# Designing a nanobody against a Bacillales dihydrolipoyl dehydrogenase

A tyrosine ends the target's chain, offering a binder both an aromatic ring and a hydroxyl just beyond a helix lined with hydrophobic side chains. The target is a Bacillales protein annotated as dihydrolipoyl dehydrogenase, possibly a single domain of it. All structures and binding effects here are computed, not measured.

Target: MGGENMANDTKDIIVAILKYLEDSLDEERIDFNKVNPEALGISAPKHSRILSMMIEEGYIDGLRKIPTLGTTYSGYKALEPRITLKGIDYLEANKPTAKVYTILKEIKEWIPGY

Starting nanobody: EVQLVESGGGLVQPGGSLRLSCAASGFTSGINFMGWFRQAPGQEREFVALIAVEYGLTDYSDSARGRFTISRDNAKNTVYLQMNSLKPEDTGVYFCAAIEVSRDNPRVRYVYWGQGTQVTVSS

A model of the two together, with the target as the first chain:
């Protein structure tokens, strides 16, 4: 495992945010804190820049960009966060990577009773 | 630290249905799996179903496949097990499990267990 590249992939973070929003389509109120930097295990600058990329590509909508003093990245206020049809297309085209399947296989060997 | 609370267990007749819920109260930063294992009296805990929370990839035991459906509501940080066509053999304590695997080093991994909810299938 140590030699394999299992680093946090920006694509994996994009997929996680999109899947959360797709799963939330039935909710009256969407709690965007469920995909904040702490929940995703990434820094605030990385999270903000990933959101910017997703908004620019049209994968998500319903957020307002808020400039922050003393930083080179923006804040975001979630007004009505939502996945777009383009985001759904991206999600469908980016099925779990081979590393997720490999990790599942290792879990089967690790957990008693599996 | 992740804490898990299962609910939804109960007594049903053979052929009946139950829906189990497992709410997670902690934050996880890695690749996350959630699901259920079960334990009948005098038996070892056995796998039932698991879902990769961020990706939707599912896995089922042979006994669950076709009868049980695992799903998730990431907005509520909750995973569900819809159990249909229940049999007396499904009787046991159902434990929610949460598994976190570090994105940077998959050998760094953790499992968390709930307290269990009783499912009894009997006439």
């Amino acid at each position: 495992m140590g030699g394999e590249n299992m680093a946090n992939d920006t694509k994996d973070i994009i997929v996680a945010i999109l899947k959360y929003l797709e799963d939330s389509l039935d909710e009256e109120r969407i709690d965007f804190n469920k995909v904040n930097p702490e929940a995703l295990g990434i820094s605030a600058p990385k999270h903000s820049r990933i959101l910017s990329m997703m908004i620019e590509e049209g994968y998500i909508d319903g957020l307002r960009k808020i400039p922050t003093l003393g930083t080179t990245y923006s804040g975001y206020k979630a007004l009505e966060p939502r996945i777009t049809l383009k985001g759904i297309d991206y999600l469908e085209a980016n099925k779990p990577t081979a590393k997720v399947y490999t990790i599942l296989k290792e879990i089967k060997e690790w957990i008693p009773g599996y | 630290e992740v804490q898990l609370v299962e609910s939804g267990g109960g007594l049903v007749q053979p052929g009946g249905s139950l829906r189990l819920s497992c709410a997670a109260s902690g934050f996880t930063s890695g690749i996350n799996f959630m699901g259920w294992f079960r334990q009948a009296p005098g038996q070892e805990r056995e796998f039932v179903a698991l879902i990769a929370v961020e990706y939707g990839l599912t896995d089922y035991s042979d006994s669950a496949r076709g009868r049980f459906t695992i799903s998730r509501d990431n907005a509520k940080n909750t995973v569900y097990l819809q159990m249909n066509s229940l049999k007396p053999e499904d009787t046991g304590v159902y434990f929610c499990a949460a598994i976190e695997v570090s994105r940077d080093n998959p050998r760094v991994r953790y499992v968390y267990w709930g307290q269990g909810t009783q499912v009894t299938v009997s006439s």

Numbering runs sequentially along each chain, without an antibody scheme. Each candidate carries a binder mutation and is compared with the parent, the best design so far.

## Candidate 1

Problem: Compare the Gly30→Leu variant with the parent: which is predicted to bind more tightly?

Solution: The parent. Binder Gly30, in CDR1, has no lasting target contact, and the leucine variant cannot be placed reliably, so contacts leave the loss unexplained.

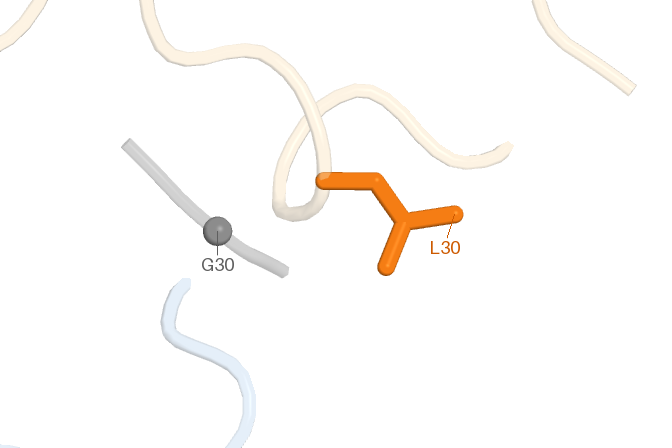
Gly30→Leu on the parent's pose, with the old residue gray and the new orange; target residues, blue elsewhere, are too distant to draw. These views use one predicted model apiece and draw its polar contacts as dashes; a bond that most other predictions lack is treated as absent in the text.

## Candidate 2

Problem: Is the nanobody predicted to bind better with Glu54→Leu?

Solution: Yes, far better. The CDR2 glutamate had no stable partner, whereas leucine rests against target Asp12 and Ala16. Removing a negative charge near an aspartate while adding hydrophobic packing probably helps.

The pose also shifts: binder Tyr55 reaches target Ala16, and binder Leu57 reaches target Lys19 and Thr97. In exchange, binder Ile99 leaves target Ile107, and binder Arg109 leaves target Glu106 and Trp110. This candidate becomes the parent.

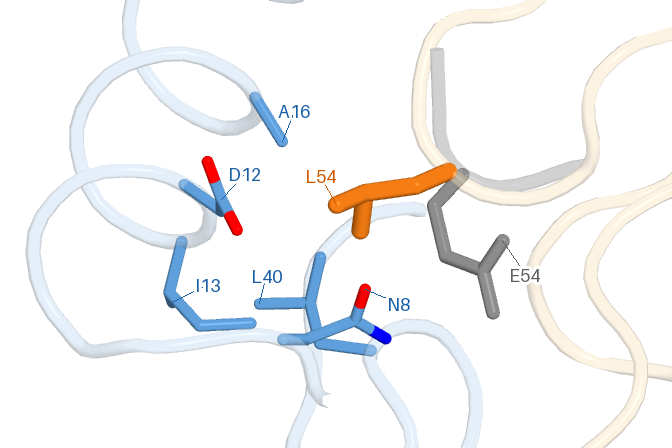
Glu54→Leu in the new pose, with target Asn8, Asp12, Ile13, Ala16 and Leu40.

## Candidate 3

Problem: In the model, will Gly30→Leu let this parent engage the target more strongly?

Solution: No, much less strongly. Binder Gly30 now grazes target Asn5, but leucine again leaves the pose uncertain. CDR1 may need glycine's small size or backbone freedom.

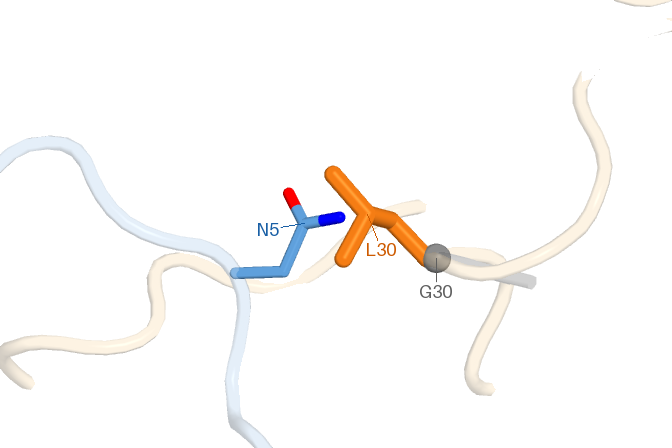
Gly30→Leu on the parent's pose, with target Asn5.

## Candidate 4

Problem: Which is expected to bind more tightly, the Arg109→Phe variant or the parent?

Solution: The parent. Its CDR3 arginine lies against target Gly3 and hydrogen-bonds to that residue's backbone. Phenylalanine instead meets target Ile107, Trp110 and Ile111, while binder Thr58 loses its backbone hydrogen bond to target Tyr101. The added hydrophobic packing apparently does not repay the losses.

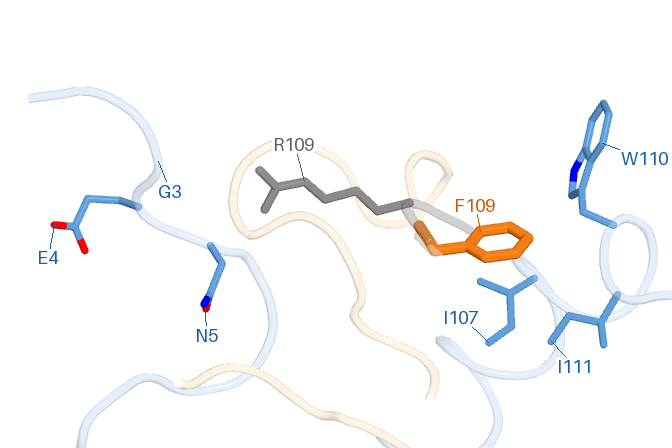
Arg109→Phe, with target Gly3, Ile107, Trp110 and Ile111.

## Candidate 5

Problem: Does predicted binding improve with Ile99→Val?

Solution: No, it is far worse. Binder Ile99, in CDR3, sits against target Ile111, and the valine variant has no dependable pose. One carbon shorter, valine may fail to fill that hydrophobic space.

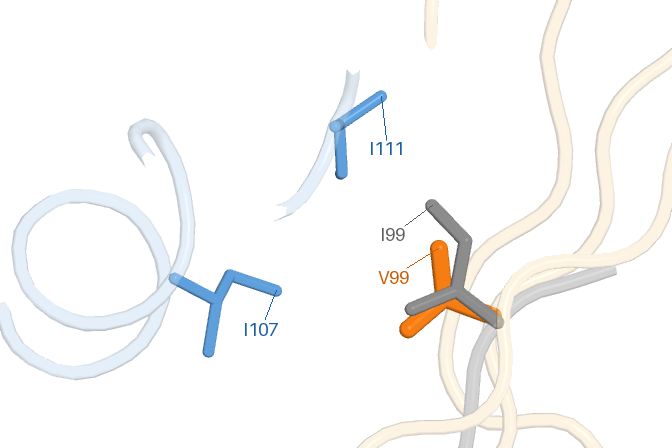
Ile99→Val, with target Ile107 and Ile111.

## Candidate 6

Problem: Will Leu50→Trp strengthen the modelled interaction?

Solution: No, it weakens it greatly. The CDR2 leucine touches target Tyr114. Tryptophan keeps that contact and adds target Ile111, but binder Arg103 loses its backbone hydrogen bond with target Glu4, and binder Val108 leaves target Ile107. The bulky ring may displace CDR3.

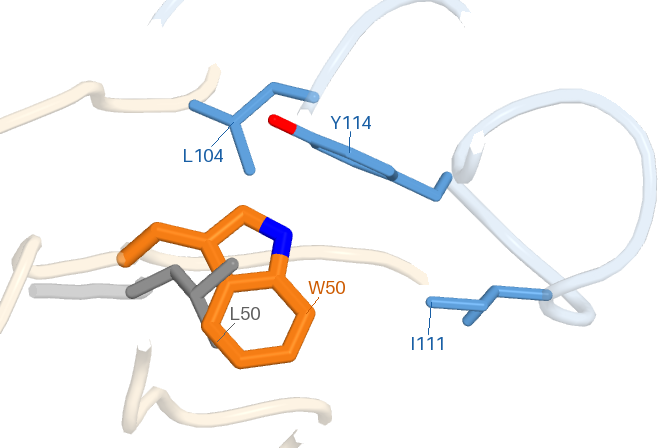
Leu50→Trp, with target Leu104, Ile111 and Tyr114.

## Candidate 7

Problem: Compare Ser102→Asn with the parent: which has the tighter predicted binding?

Solution: The parent, by far. Its CDR3 serine brushes target Gly2, Glu4 and Met6. With asparagine no convincing pose emerges, and such light contacts do not readily explain so large a drop.

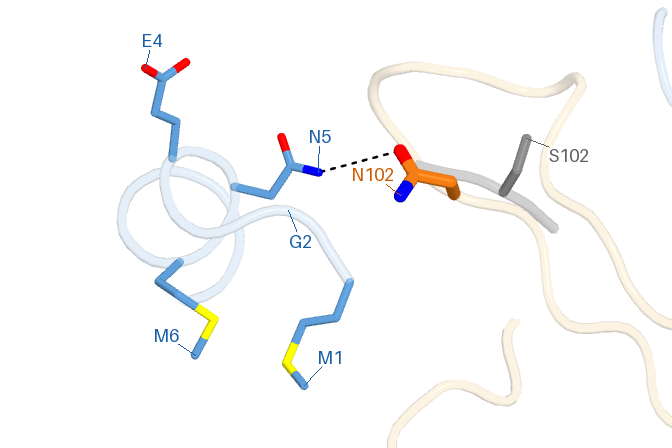
Ser102→Asn, with target Gly2, Glu4 and Met6.

## Candidate 8

Problem: Is the nanobody expected to bind better with Arg109→Ile?

Solution: No, far worse. The variant's placement is uncertain. Like phenylalanine, an isoleucine side chain cannot replace arginine's hydrogen bond to target Gly3, which may contribute.

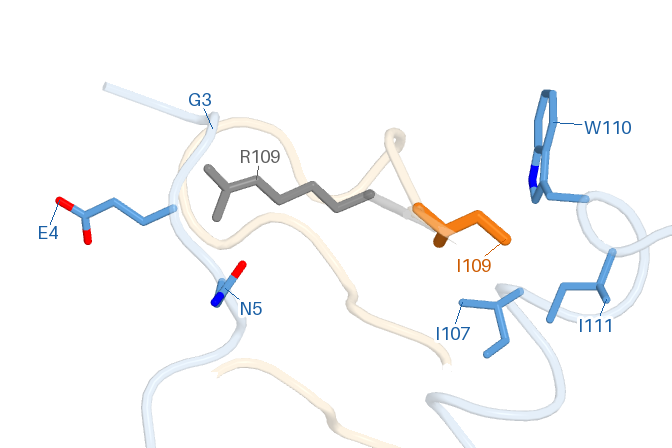
Arg109→Ile on the parent's pose, with target Gly3, Ile107, Trp110 and Ile111.

## Candidate 9

Problem: In the model, will Arg109→Leu let the binder engage more strongly?

Solution: No, much less strongly. Leucine trades target Gly3 for Ile107, while binder Val108 loses target Ile107 and Trp110, and binder Val101 loses target Ile103. Every hydrophobic replacement tried here suggests that this parent benefits from arginine's polar contact.

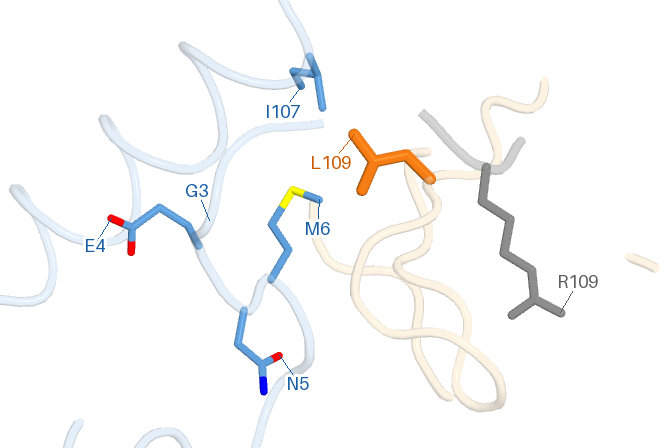
Arg109→Leu, with target Gly3, Glu4 and Ile107.

## Candidate 10

Problem: Which is predicted to bind more tightly, the Thr58→Ile variant or the parent?

Solution: The parent, by a wide margin. Binder Thr58 hydrogen-bonds to target Tyr101 through its backbone, and the variant yields no trustworthy pose. Isoleucine has the same backbone atoms, so the cause may be indirect, perhaps a change in CDR2's shape.

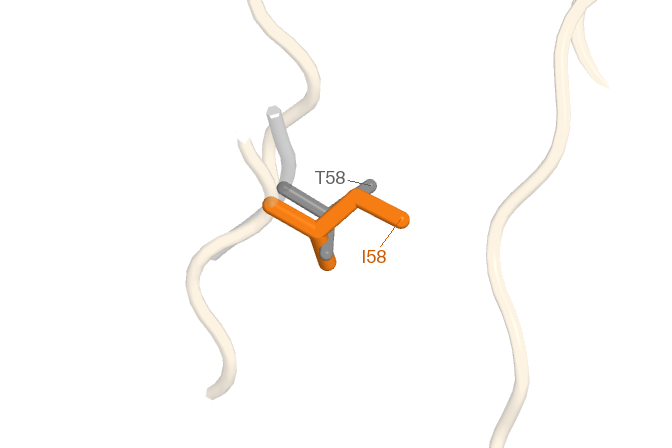
Thr58→Ile, with no target residue near enough to draw.

## Candidate 11

Problem: Does computed binding improve with Leu57→Ile?

Solution: Yes, it improves. Both CDR2 side chains touch target Lys19, Thr97 and Val100, but isoleucine exchanges target Pro96 for Tyr101. Binder Ala52 also settles against target Val100. With size unchanged, branching nearer the backbone probably fits this helix face better. The mutation joins Glu54→Leu in the new parent.

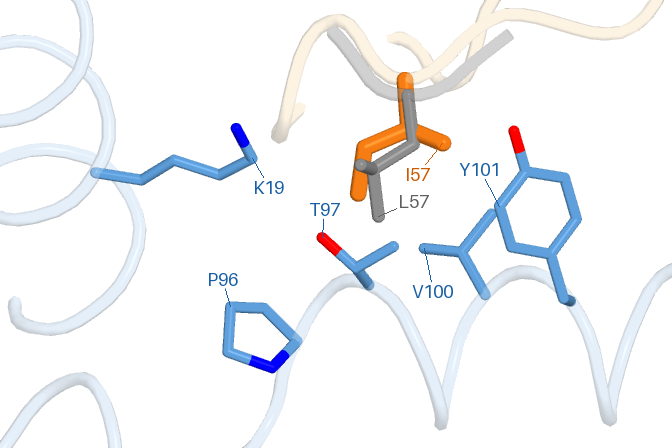
Leu57→Ile, with target Lys19, Pro96, Thr97, Val100 and Tyr101.

## Candidate 12

Problem: Will Gly30→Leu strengthen this parent's predicted hold on the target?

Solution: No, it weakens it. Leucine now packs against target Asn5, which glycine only skims. A loss on three different parents suggests that the loop itself prefers glycine.

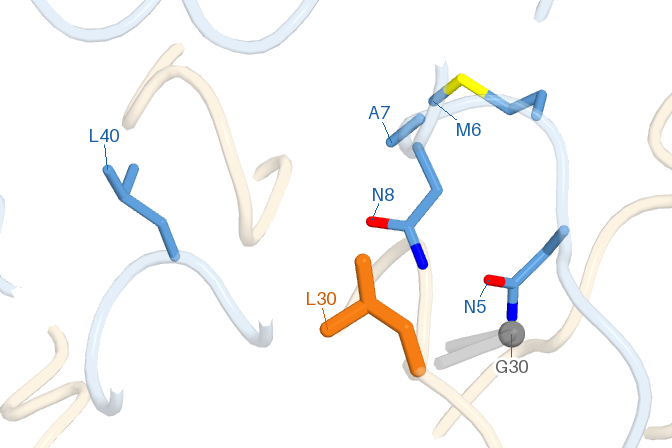
Gly30→Leu, with target Asn5, Met6, Ala7, Asn8 and Leu40.

## Candidate 13

Problem: Compare Arg109→Phe with the current parent: which is modelled to bind more tightly?

Solution: Neither; they look equivalent. Phenylalanine again meets target Ile107, Trp110 and Ile111. Here, however, the arginine it replaces merely grazes target Glu4, with no bond to target Gly3, so there is probably less to lose. The parent stays.

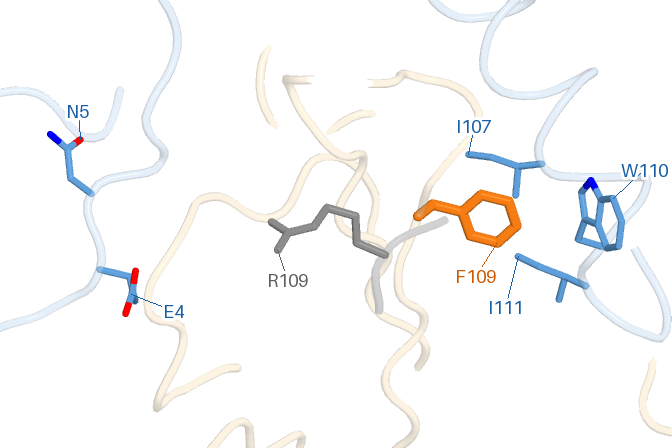
Arg109→Phe, with target Glu4, Ile107, Trp110 and Ile111.

## Candidate 14

Problem: Is this parent predicted to bind better with Ser102→Asn?

Solution: No, about the same. Serine only brushes target Glu4, and asparagine finds no lasting partner. Serine stays, but the contrast with candidate 7 shows that a mutation's cost can depend on its parent.

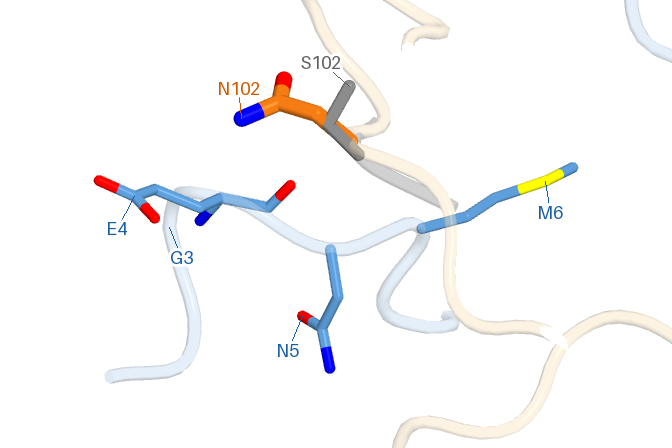
Ser102→Asn, with target Gly3, Glu4, Asn5 and Met6.

## Candidate 15

Problem: In the model, will Thr28→Lys let the binder engage more strongly?

Solution: No, about as strongly. Neither residue at this CDR1 position keeps contact with the target, so the added charge presumably goes unused. Threonine stays.

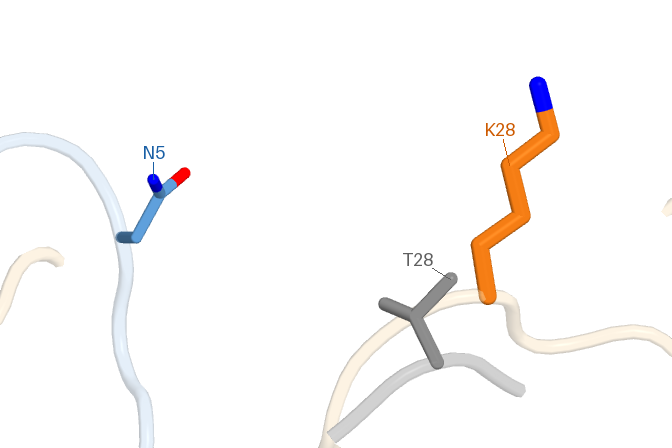
Thr28→Lys, with target Asn5.

## Candidate 16

Problem: Which is expected to bind more tightly, the Asp59→Met variant or the parent?

Solution: The parent, by far. Methionine preserves this CDR2 position's packing against target Leu104 but loses aspartate's hydrogen bond to target Tyr114. Binder Phe37 also leaves target Gly113 and Tyr114, and binder Phe47 loses its backbone hydrogen bond with target Gly113. Aspartate probably pins the target's tail against the framework.

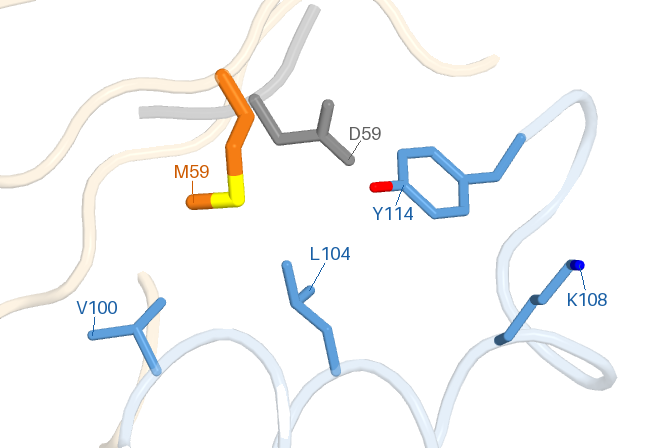
Asp59→Met, with target Val100, Leu104, Lys108 and Tyr114.

## What this target wants

The best design carries Glu54→Leu + Leu57→Ile and is predicted to bind far better than the start.

Final nanobody: EVQLVESGGGLVQPGGSLRLSCAASGFTSGINFMGWFRQAPGQEREFVALIAVLYGITDYSDSARGRFTISRDNAKNTVYLQMNSLKPEDTGVYFCAAIEVSRDNPRVRYVYWGQGTQVTVSS

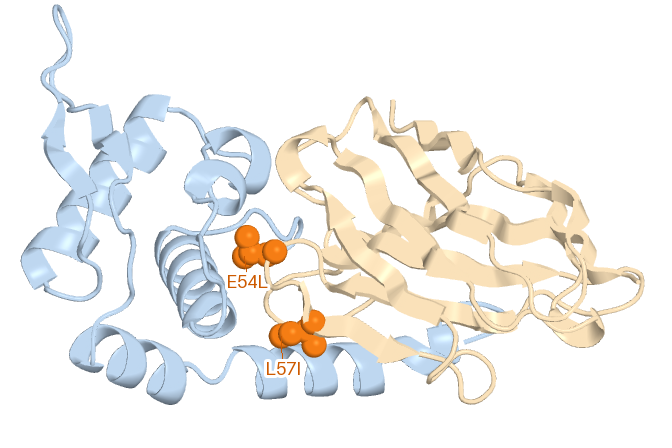
The final complex, with the target pale blue, the binder pale orange and the side chains from Glu54→Leu + Leu57→Ile as orange spheres.

The predictions favor hydrophobic CDR2 side chains against the target's helices: binder Leu54 on target Asp12 and Ala16, binder Tyr55 on target Val15 and Pro96, and binder Ile57 on target Val100 and Tyr101. Binder Phe33, Ile99, Val101 and Val108 extend that cover along the target from Val100 to Ile111.

At the target's terminal Tyr114, they favor packing by binder Phe37, Phe47 and Leu50, plus a hydrogen bond from binder Asp59. Near the chain's other end, binder Arg103 supplies a positive charge for target Asp9 and Asp12.

In the binder, the predictions argue against leucine at 30, tryptophan at 50, isoleucine at 58, methionine at 59 and valine at 99. Asparagine at 102 and the hydrophobic residues tried at 109 are neutral at best. Added hydrophobic surface seems most useful where it fits without sacrificing a hydrogen bond.